Researcher: This site on a DUF3783 domain-containing protein from Clostridiaceae mixes greasy side chains, charged helix surfaces and a strand whose backbone can form hydrogen bonds. How does a binder cover the nonpolar parts without leaving polar groups buried and unpaired?

The target is: MNNNKVMLIYGFHIGEIAKLDKLIEAKEIPGYKKISSEMSKMKISSILEGYKFEIYNGNLPKEKLVVFNNFNDVEINVAIKCLKEISKGIIMAVVTPTSIDWTFEYLLEHLIEERQWYKDNNPTK

The starting minibinder, 89 residues long, is: MKTAGELVAEAFSLLNQLKDLWKENDGYISTESKEKFEQLKRVLAKVERELGKDDPVTREIRERYDGWKAYFDRSADGPMVFIGDNEDD

In silico complex, binder last:
């Protein structure tokens, strides 16, 4: 599997990315790779390995997504706090053995459904 | 060695720690959260032996434990999803 520490980010505006760049440097968290709807049919594994330019006409939901690859608990916690300073409503997930072979579009659509499940099944209740 | 009262107190302490960790981590399930959940599982088994499964205190702890179990089980088999967006709650 891919051992590189990187977060995949989707749906962020240029000003938000500029803020993220400053926070990454200041907090020394691992960097990111931008992904876009044109990569919708690419497997997460292929995106992480750096395969170039599979362009598709993806009509993906307008959501903000961050997917952490190989971050440890401390790195994830710091990154979450940084991301919350930048924007609201960000869907966050980690790459798992289950999800690494999914396409980006399948992953995003799945996470939108999972967001609703987690809201309905809050364990602190 | 531990009394039933001490086991019950430990179970509720672990439940509170799980809640605090969940809030601190914005729903991310950390290694520490997993360790606390496993400890709670073991403590609940002891509470059930000491007080019985039908005891009201045992049932309350079991109910809260089952809520956490559903959450942990779901996250273990898929992409772990967490959203730091609890503004509506």
């Amino acid at each position: 599997m891919n051992n590189n520490k990187v977060m995949l980010i989707y749906g962020f505006h240029i000003g938000e990315i500029a803020k993220l760049d400053k926070l990454i440097e200041a907090k020394e968290i691992p960097g990111y790779k931008k992904i876009s709807s044109e990569m919708s049919k690419m497997k997460i594994s292929s995106i992480l390995e750096g395969y170039k330019f599979e362009i598709y006409n993806g009509n993906l939901p307008k959501e903000k997504l961050v997917v952490f690859n190989n971050f440890n608990d401390v790195e994830i916690n710091v990154a979450i706090k940084c991301l919350k300073e930048i924007s609201k409503g960000i869907i966050m997930a980690v790459v798992t053995p289950t999800s690494i072979d999914w396409t980006f579009e399948y992953l995003l659509e799945h996470l939108i459904e999972e967001r609703q499940w987690y809201k309905d099944n809050n364990p602190t209740k | 060695m531990k009394t039933a009262g001490e086991l019950v107190a430990e179970a509720f302490s672990l439940l509170n720690q799980l809640k605090d960790l969940w809030k601190e981590n914005d729903g991310y399930i950390s290694t520490e959260s997993k360790e606390k959940f496993e400890q709670l599982k073991r403590v609940l088994a002891k509470v059930e032996r000491e007080l019985g499964k039908d005891d009201p205190v045992t049932r309350e702890i079991r109910e809260r434990y089952d809520g956490w179990k559903a959450y942990f089980d779901r996250s273990a088999d898929g992409p772990m999803v967490f959203i730091g967006d609890n503004e509506d709650d």

Modeller: Nothing here is measured in a laboratory: the structures are predictions, and each outcome is a computed judgement of the interface. The starting binder touches the target with its three helices and a connecting loop, and lays its tail loop along the strand.

Researcher: What happens with S75H in the binder's third helix and V81G in its tail?

Modeller: Computed binding goes down. Ser75 originally hydrogen-bonds to target Tyr118, and Val81 rests against target Leu111, Glu114 and Tyr118. The mutant cannot be placed reliably, so lost packing and a floppier tail are only possible causes.

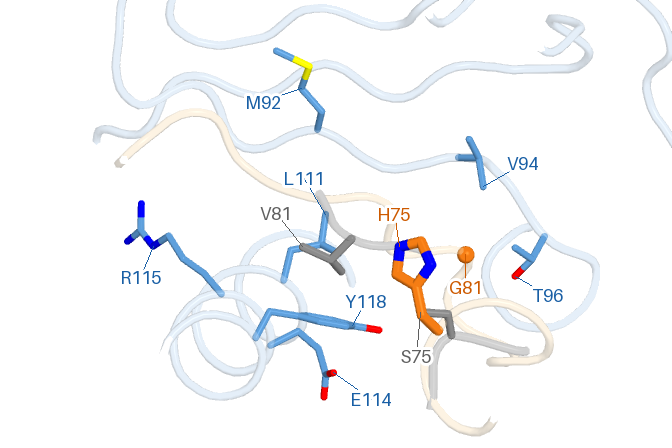
V81G and S75H are laid onto the earlier pose near target Leu111, Glu114 and Tyr118, with old side chains gray, new ones orange and target residues blue. Each close-up shows one of several predicted models, with close polar atoms joined by dashes; the discussion ignores those that don't recur across predictions.

Researcher: And R74I, in the third helix?

Modeller: It takes computed binding down from the start. Arg74 forms a salt bridge with target Glu114 and leans on Trp117. Isoleucine cannot make that bridge, though its actual contacts are uncertain because no dependable pose emerges.

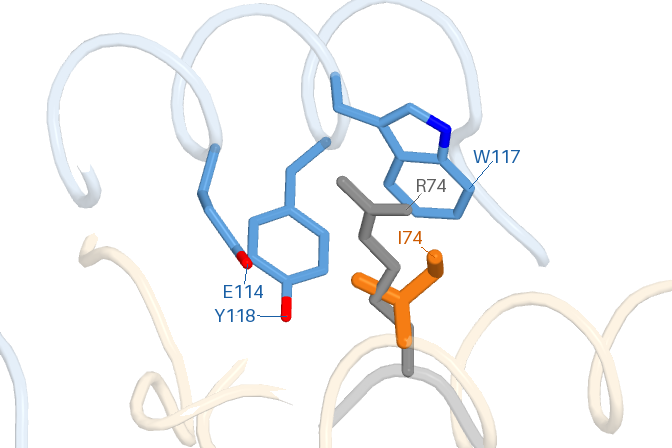
R74I is shown with target Glu114, Trp117 and Tyr118.

Researcher: How about Y71V in that helix with V81R in the tail?

Modeller: Computed binding goes up, and both substitutions carry forward. Val71 keeps tyrosine's contact with target Pro123 but trades Tyr118 for Trp117. Arg81 leaves the patch that valine covered and only brushes target Ala93 and Val94. Binder Phe82 moves from around target Phe68 and Met92 onto Ile91, Glu114, Arg115 and Tyr118, while binder Trp22 also reaches Tyr118. This reseating may outweigh the polar bonds lost to target Lys81 and Tyr118, but neither substitution can be credited alone.

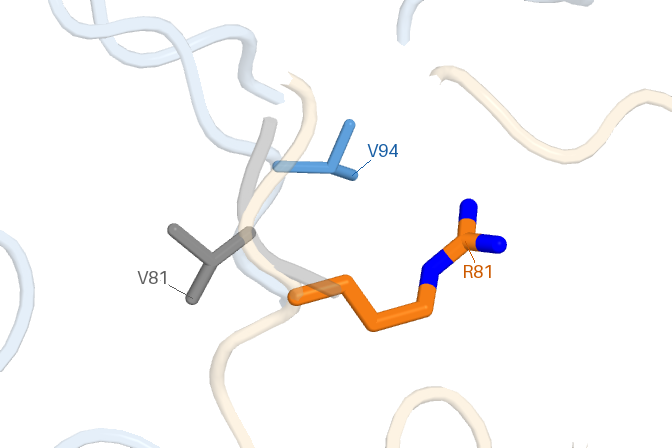
V81R appears beside target Val94, with the old binder laid onto the new pose.

Researcher: What do W68F in the third helix and F82L in the tail do?

Modeller: Computed binding holds about level, and neither is kept. Phe68 retains target Pro123 but loses Thr124; Leu82 loses target Ile91 but still covers Glu114, Arg115 and Tyr118. These smaller hydrophobic residues seem to preserve enough packing.

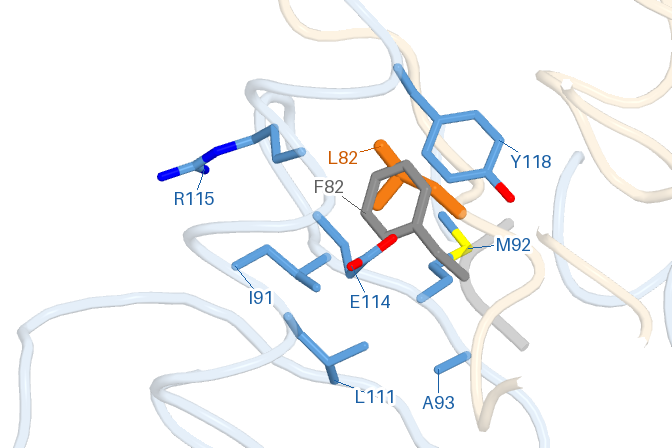
F82L is shown among target Ile91, Glu114, Arg115 and Tyr118.

Researcher: And A70Y in the third helix with F82M?

Modeller: Computed binding goes down sharply. Ala70 only grazes target Trp117, whereas Phe82 is well seated. The mutant has no trustworthy pose, so contacts cannot tell us whether the added bulk at 70 or the lost ring at 82 matters more.

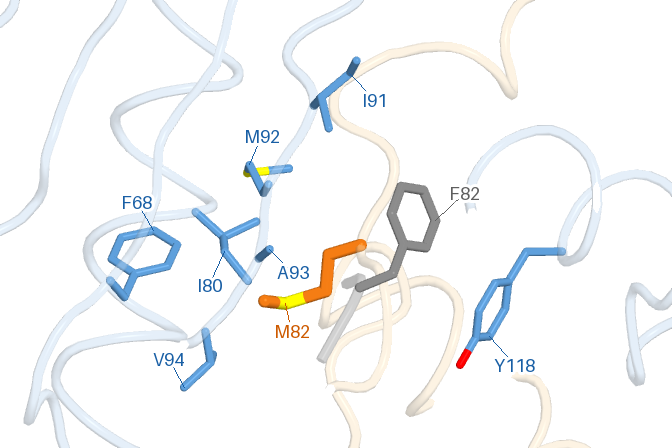
F82M is laid onto the earlier pose near target Ile91, Met92 and Tyr118.

Researcher: What about F82Q alone?

Modeller: Computed binding goes down. Of phenylalanine's target partners, glutamine keeps only Arg115, and binder Pro79 loses its packing against target Ser99. Despite its charges, this patch appears to prefer a nonpolar group against the tyrosine ring and the neighbouring carbon chains.

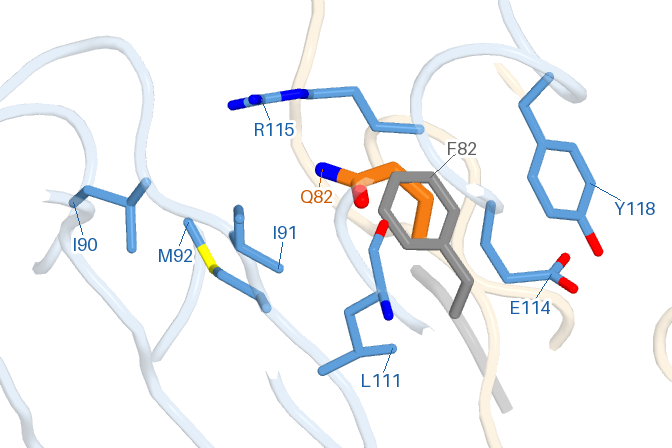
F82Q is shown with target Ile91, Glu114, Arg115 and Tyr118.

Researcher: How does S75R fare with N86D, farther along the tail?

Modeller: The pair sends computed binding down. Arg75 packs against and hydrogen-bonds to target Tyr118, which serine by now hardly reaches. Asp86, like asparagine, only skims target Lys84, adding faint contact with Lys88 and Gly89. These contacts do not explain the decline.

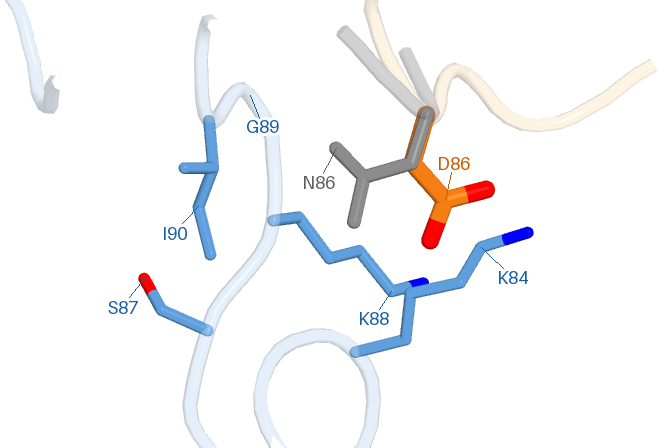
N86D is shown near target Lys84, Lys88 and Gly89.

Researcher: What of D26F, in the loop after the first helix, with D85N in the tail?

Modeller: Computed binding goes up, making this mutant the best design so far. Asp26 has only glancing contact with target Ile80 and Met92, but Phe26 lies against Ile80, Lys81 and Lys84. Lysine's long carbon chain can support a ring, which may explain the fit. Asn85 remains peripheral, and binder Asp88 gains a salt bridge to target Lys84. Both substitutions also remove negative charge, and their effects cannot be separated.

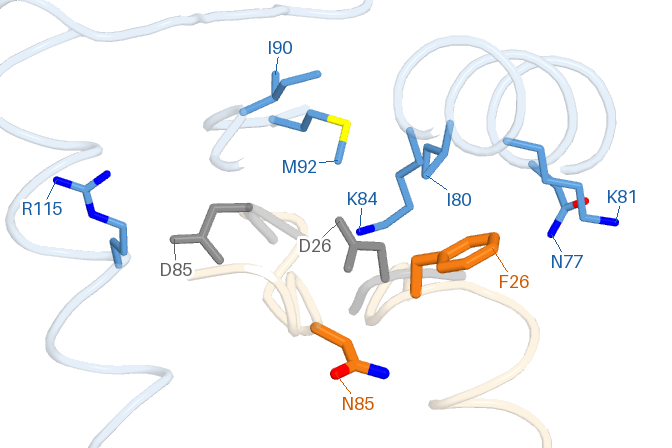
D26F and D85N are shown with target Ile80, Lys81 and Lys84.

Researcher: Back in the third helix, what about R74E with S75Y?

Modeller: Computed binding is essentially unchanged, so the pair is left out. Glu74 replaces the salt bridge with a like charge near target Glu114, yet packs against it and still covers Trp117 and Tyr118. Tyr75, like serine, scarcely meets Tyr118. The contacts leave unclear why the expected repulsion has no net cost.

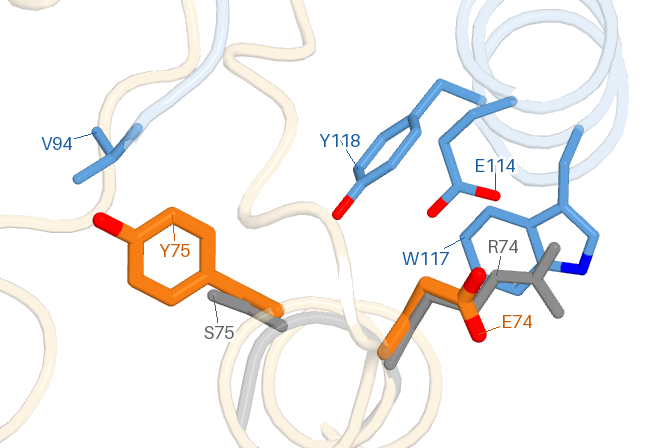
R74E and S75Y are shown beside target Glu114, Trp117 and Tyr118.

Researcher: And E24A, in the first helix?

Modeller: Computed binding stays about the same, and Glu24 remains. Either side chain merely brushes target Asn77. The bridge from binder Asp88 to target Lys84 disappears, suggesting it is dispensable.

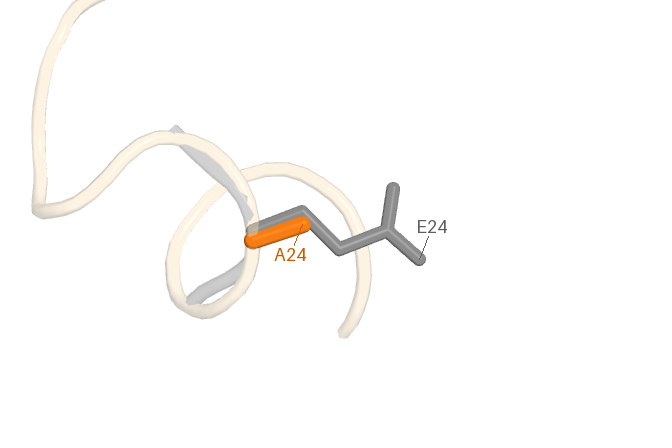
E24A is shown with no target residue close enough to draw.

Researcher: What does G84Y do in the tail?

Modeller: It brings computed binding down. Tyrosine packs against target Tyr118 and Lys119, where glycine makes little contact, but binder Arg74 loses Tyr118. The new ring may disturb existing packing, or the tail may need glycine's flexibility.

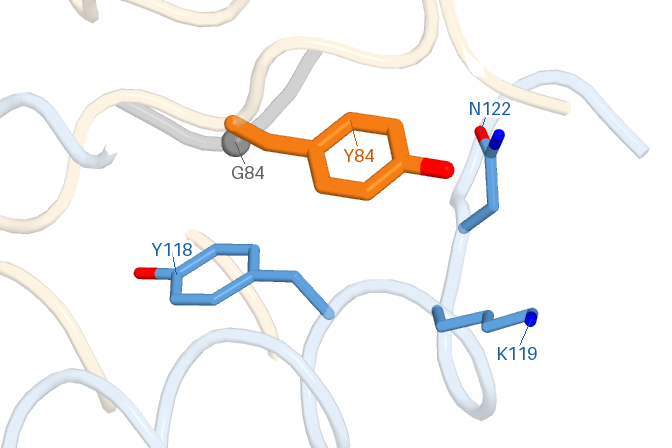
G84Y is shown near target Tyr118, Lys119 and Asn122.

Researcher: How about R74Q by itself?

Modeller: Computed binding goes down. Glutamine still covers target Trp117 and Tyr118, but a hydrogen bond replaces the salt bridge to Glu114. Both single replacements thus favor arginine. Still, the level result for R74E with S75Y means that positive charge cannot be called essential.

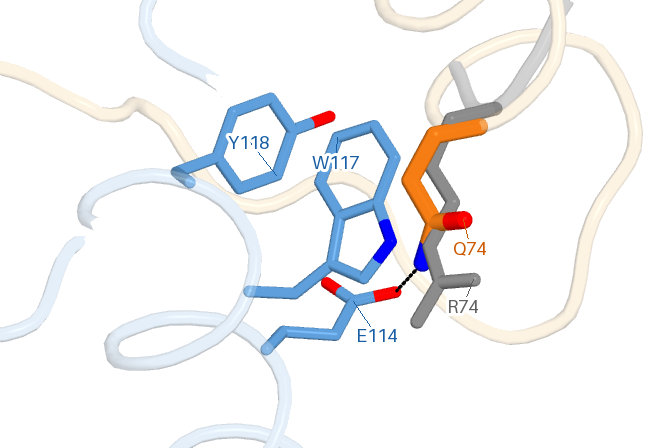
R74Q is shown with target Glu114, Trp117 and Tyr118.

Researcher: And M80K, in the tail?

Modeller: Here computed binding goes down. In the best design so far, Met80 nestles among target Val95, Ser99, Leu107, His110 and Leu111. Lysine only grazes target Thr96, and binder Pro79 loses its backbone hydrogen bonds to target Thr96 and Ser99. Burying a charge in this largely nonpolar pocket is probably too costly.

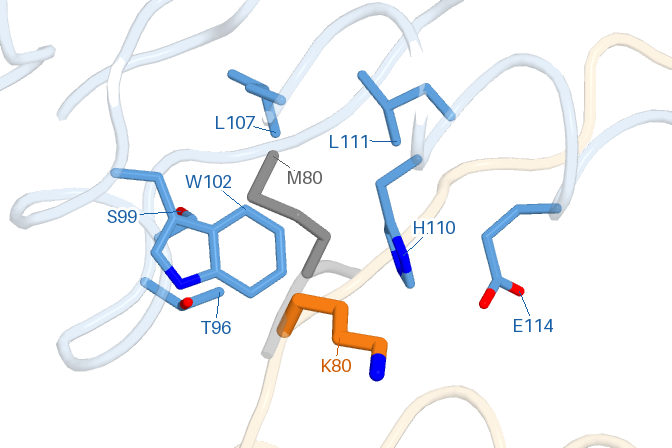
M80K is shown with target Thr96, Ser99, Leu107, His110 and Leu111.

Researcher: What about W22Y and E24Y together in the first helix?

Modeller: Computed binding hardly moves, and neither carries forward. Tyr22 keeps target Pro123 and Thr124 but loses Tyr118. Tyr24 adds packing with target Asn77 and Lys81, plus a hydrogen bond to that lysine. The gain and loss may cancel, or both may be minor.

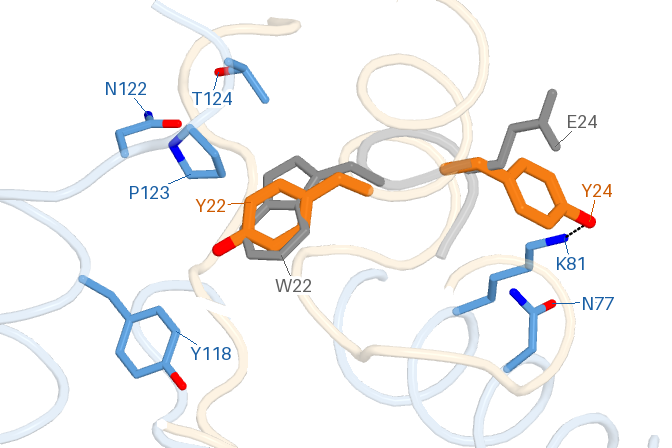
W22Y and E24Y are shown with target Asn77, Lys81, Tyr118, Pro123 and Thr124.

Researcher: How does the tail take I83Q?

Modeller: Computed binding goes down. Ile83 sits against target Phe68, Ile80, Met92 and Ala93, pairing its backbone with Met92. Glutamine has just a light contact with target Ile90. Binder Phe82 shifts toward the vacated patch, and binder Arg81 loses its backbone bond to target Val94. Isoleucine seems to hold the tail aligned along the strand.

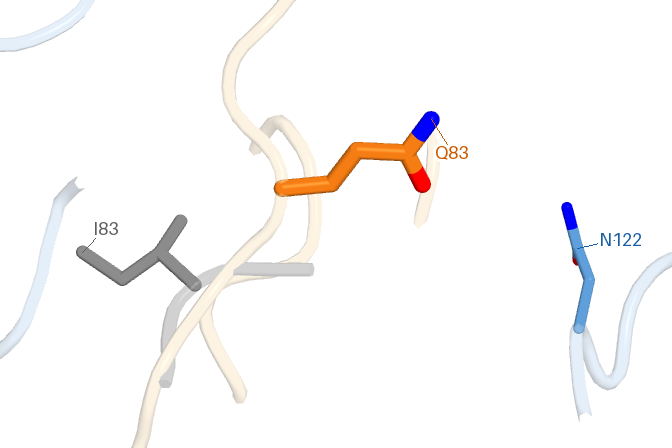
I83Q appears near target Asn122, with the old binder laid onto the new pose.

Researcher: And A70F with F82V?

Modeller: Computed binding goes down a long way. Phe70 meets target Trp117 more fully than alanine does, but Val82 gives up target Leu111, Glu114, Arg115 and Tyr118 for a faint touch on Met92. The binder's helices also lose contacts with target Pro123 and Thr124. Both steep drops combine a ring at 70 with a replacement at 82, so either position could be responsible.

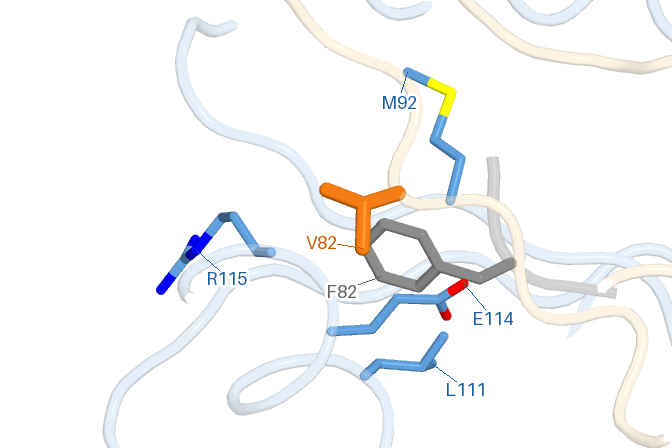
F82V appears with target Met92, Leu111, Glu114 and Arg115, with the old binder laid onto the new pose.

Researcher: What happens with N85W in the tail?

Modeller: That mutant's computed binding goes down. Asparagine lightly touches target Lys84, whereas tryptophan settles against Lys119. Some contacts form elsewhere, but binder Phe26 loses target Lys81 and binder Ile83 loses target Ile80. The large ring may draw the binder into a poorer fit.

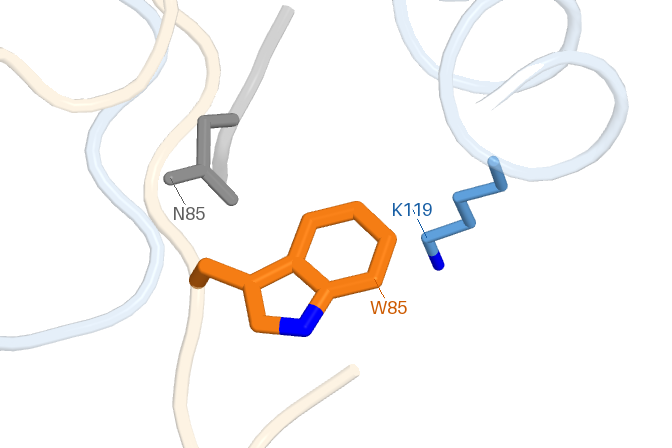
N85W appears beside target Lys119, with the old binder laid onto the new pose.

Researcher: And N25Q, in the first helix?

Modeller: Computed binding goes up, and the substitution is kept. Asn25 hydrogen-bonds to target Asn77, while the longer glutamine packs against it instead. The extra methylene may suit the spacing, though this small contact change does not clearly explain the gain.

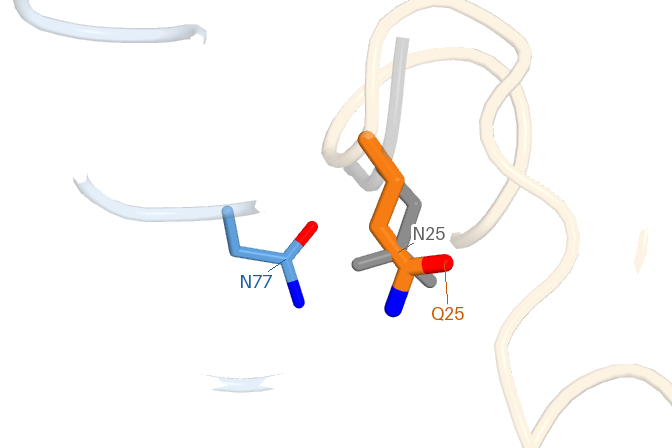
N25Q is shown beside target Asn77.

Researcher: Which design comes out best overall?

Modeller: The one carrying N25Q, D26F, Y71V, V81R and D85N, whose computed binding is far above that of the start.

Its sequence is: MKTAGELVAEAFSLLNQLKDLWKEQFGYISTESKEKFEQLKRVLAKVERELGKDDPVTREIRERYDGWKAVFDRSADGPMRFIGNNEDD

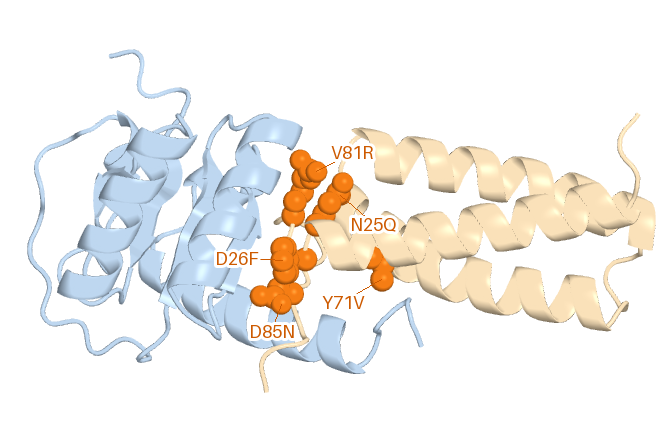
The whole final complex shows the target in pale blue, the binder in pale orange and the side chains that differ from the start as orange spheres.

Researcher: So what does this target want from a binder?

Modeller: The predictions favor a tail that satisfies the target's strand with backbone hydrogen bonds, from binder Arg81 to target Val94 and from binder Ile83 to target Met92, while anchoring nonpolar side chains nearby. Binder Met80 fills the pocket by target Leu107 and Leu111, Ile83 covers target Phe68 and Ile80, and Phe82 lies against target Glu114, Arg115 and Tyr118, where leucine also appears tolerable.

Around that core, they favor binder Arg74 by target Glu114 and Gln25 against target Asn77. Binder Phe26 on the target's lysine-bearing helix and Val71 by target Trp117 belong to favorable pairs, as does Arg81. Aromatic residues at binder positions 22 and 68 cover target Pro123, with some latitude in ring size, and Tyr28 and Thr31 hydrogen-bond to target Asp73, though their importance is untested.

The predictions disfavor polar or charged replacements at binder positions 80, 82 and 83, large rings at 84 or 85, and a ring at 70 combined with the loss of Phe82. An added contact seems worth little when it unseats the existing anchors.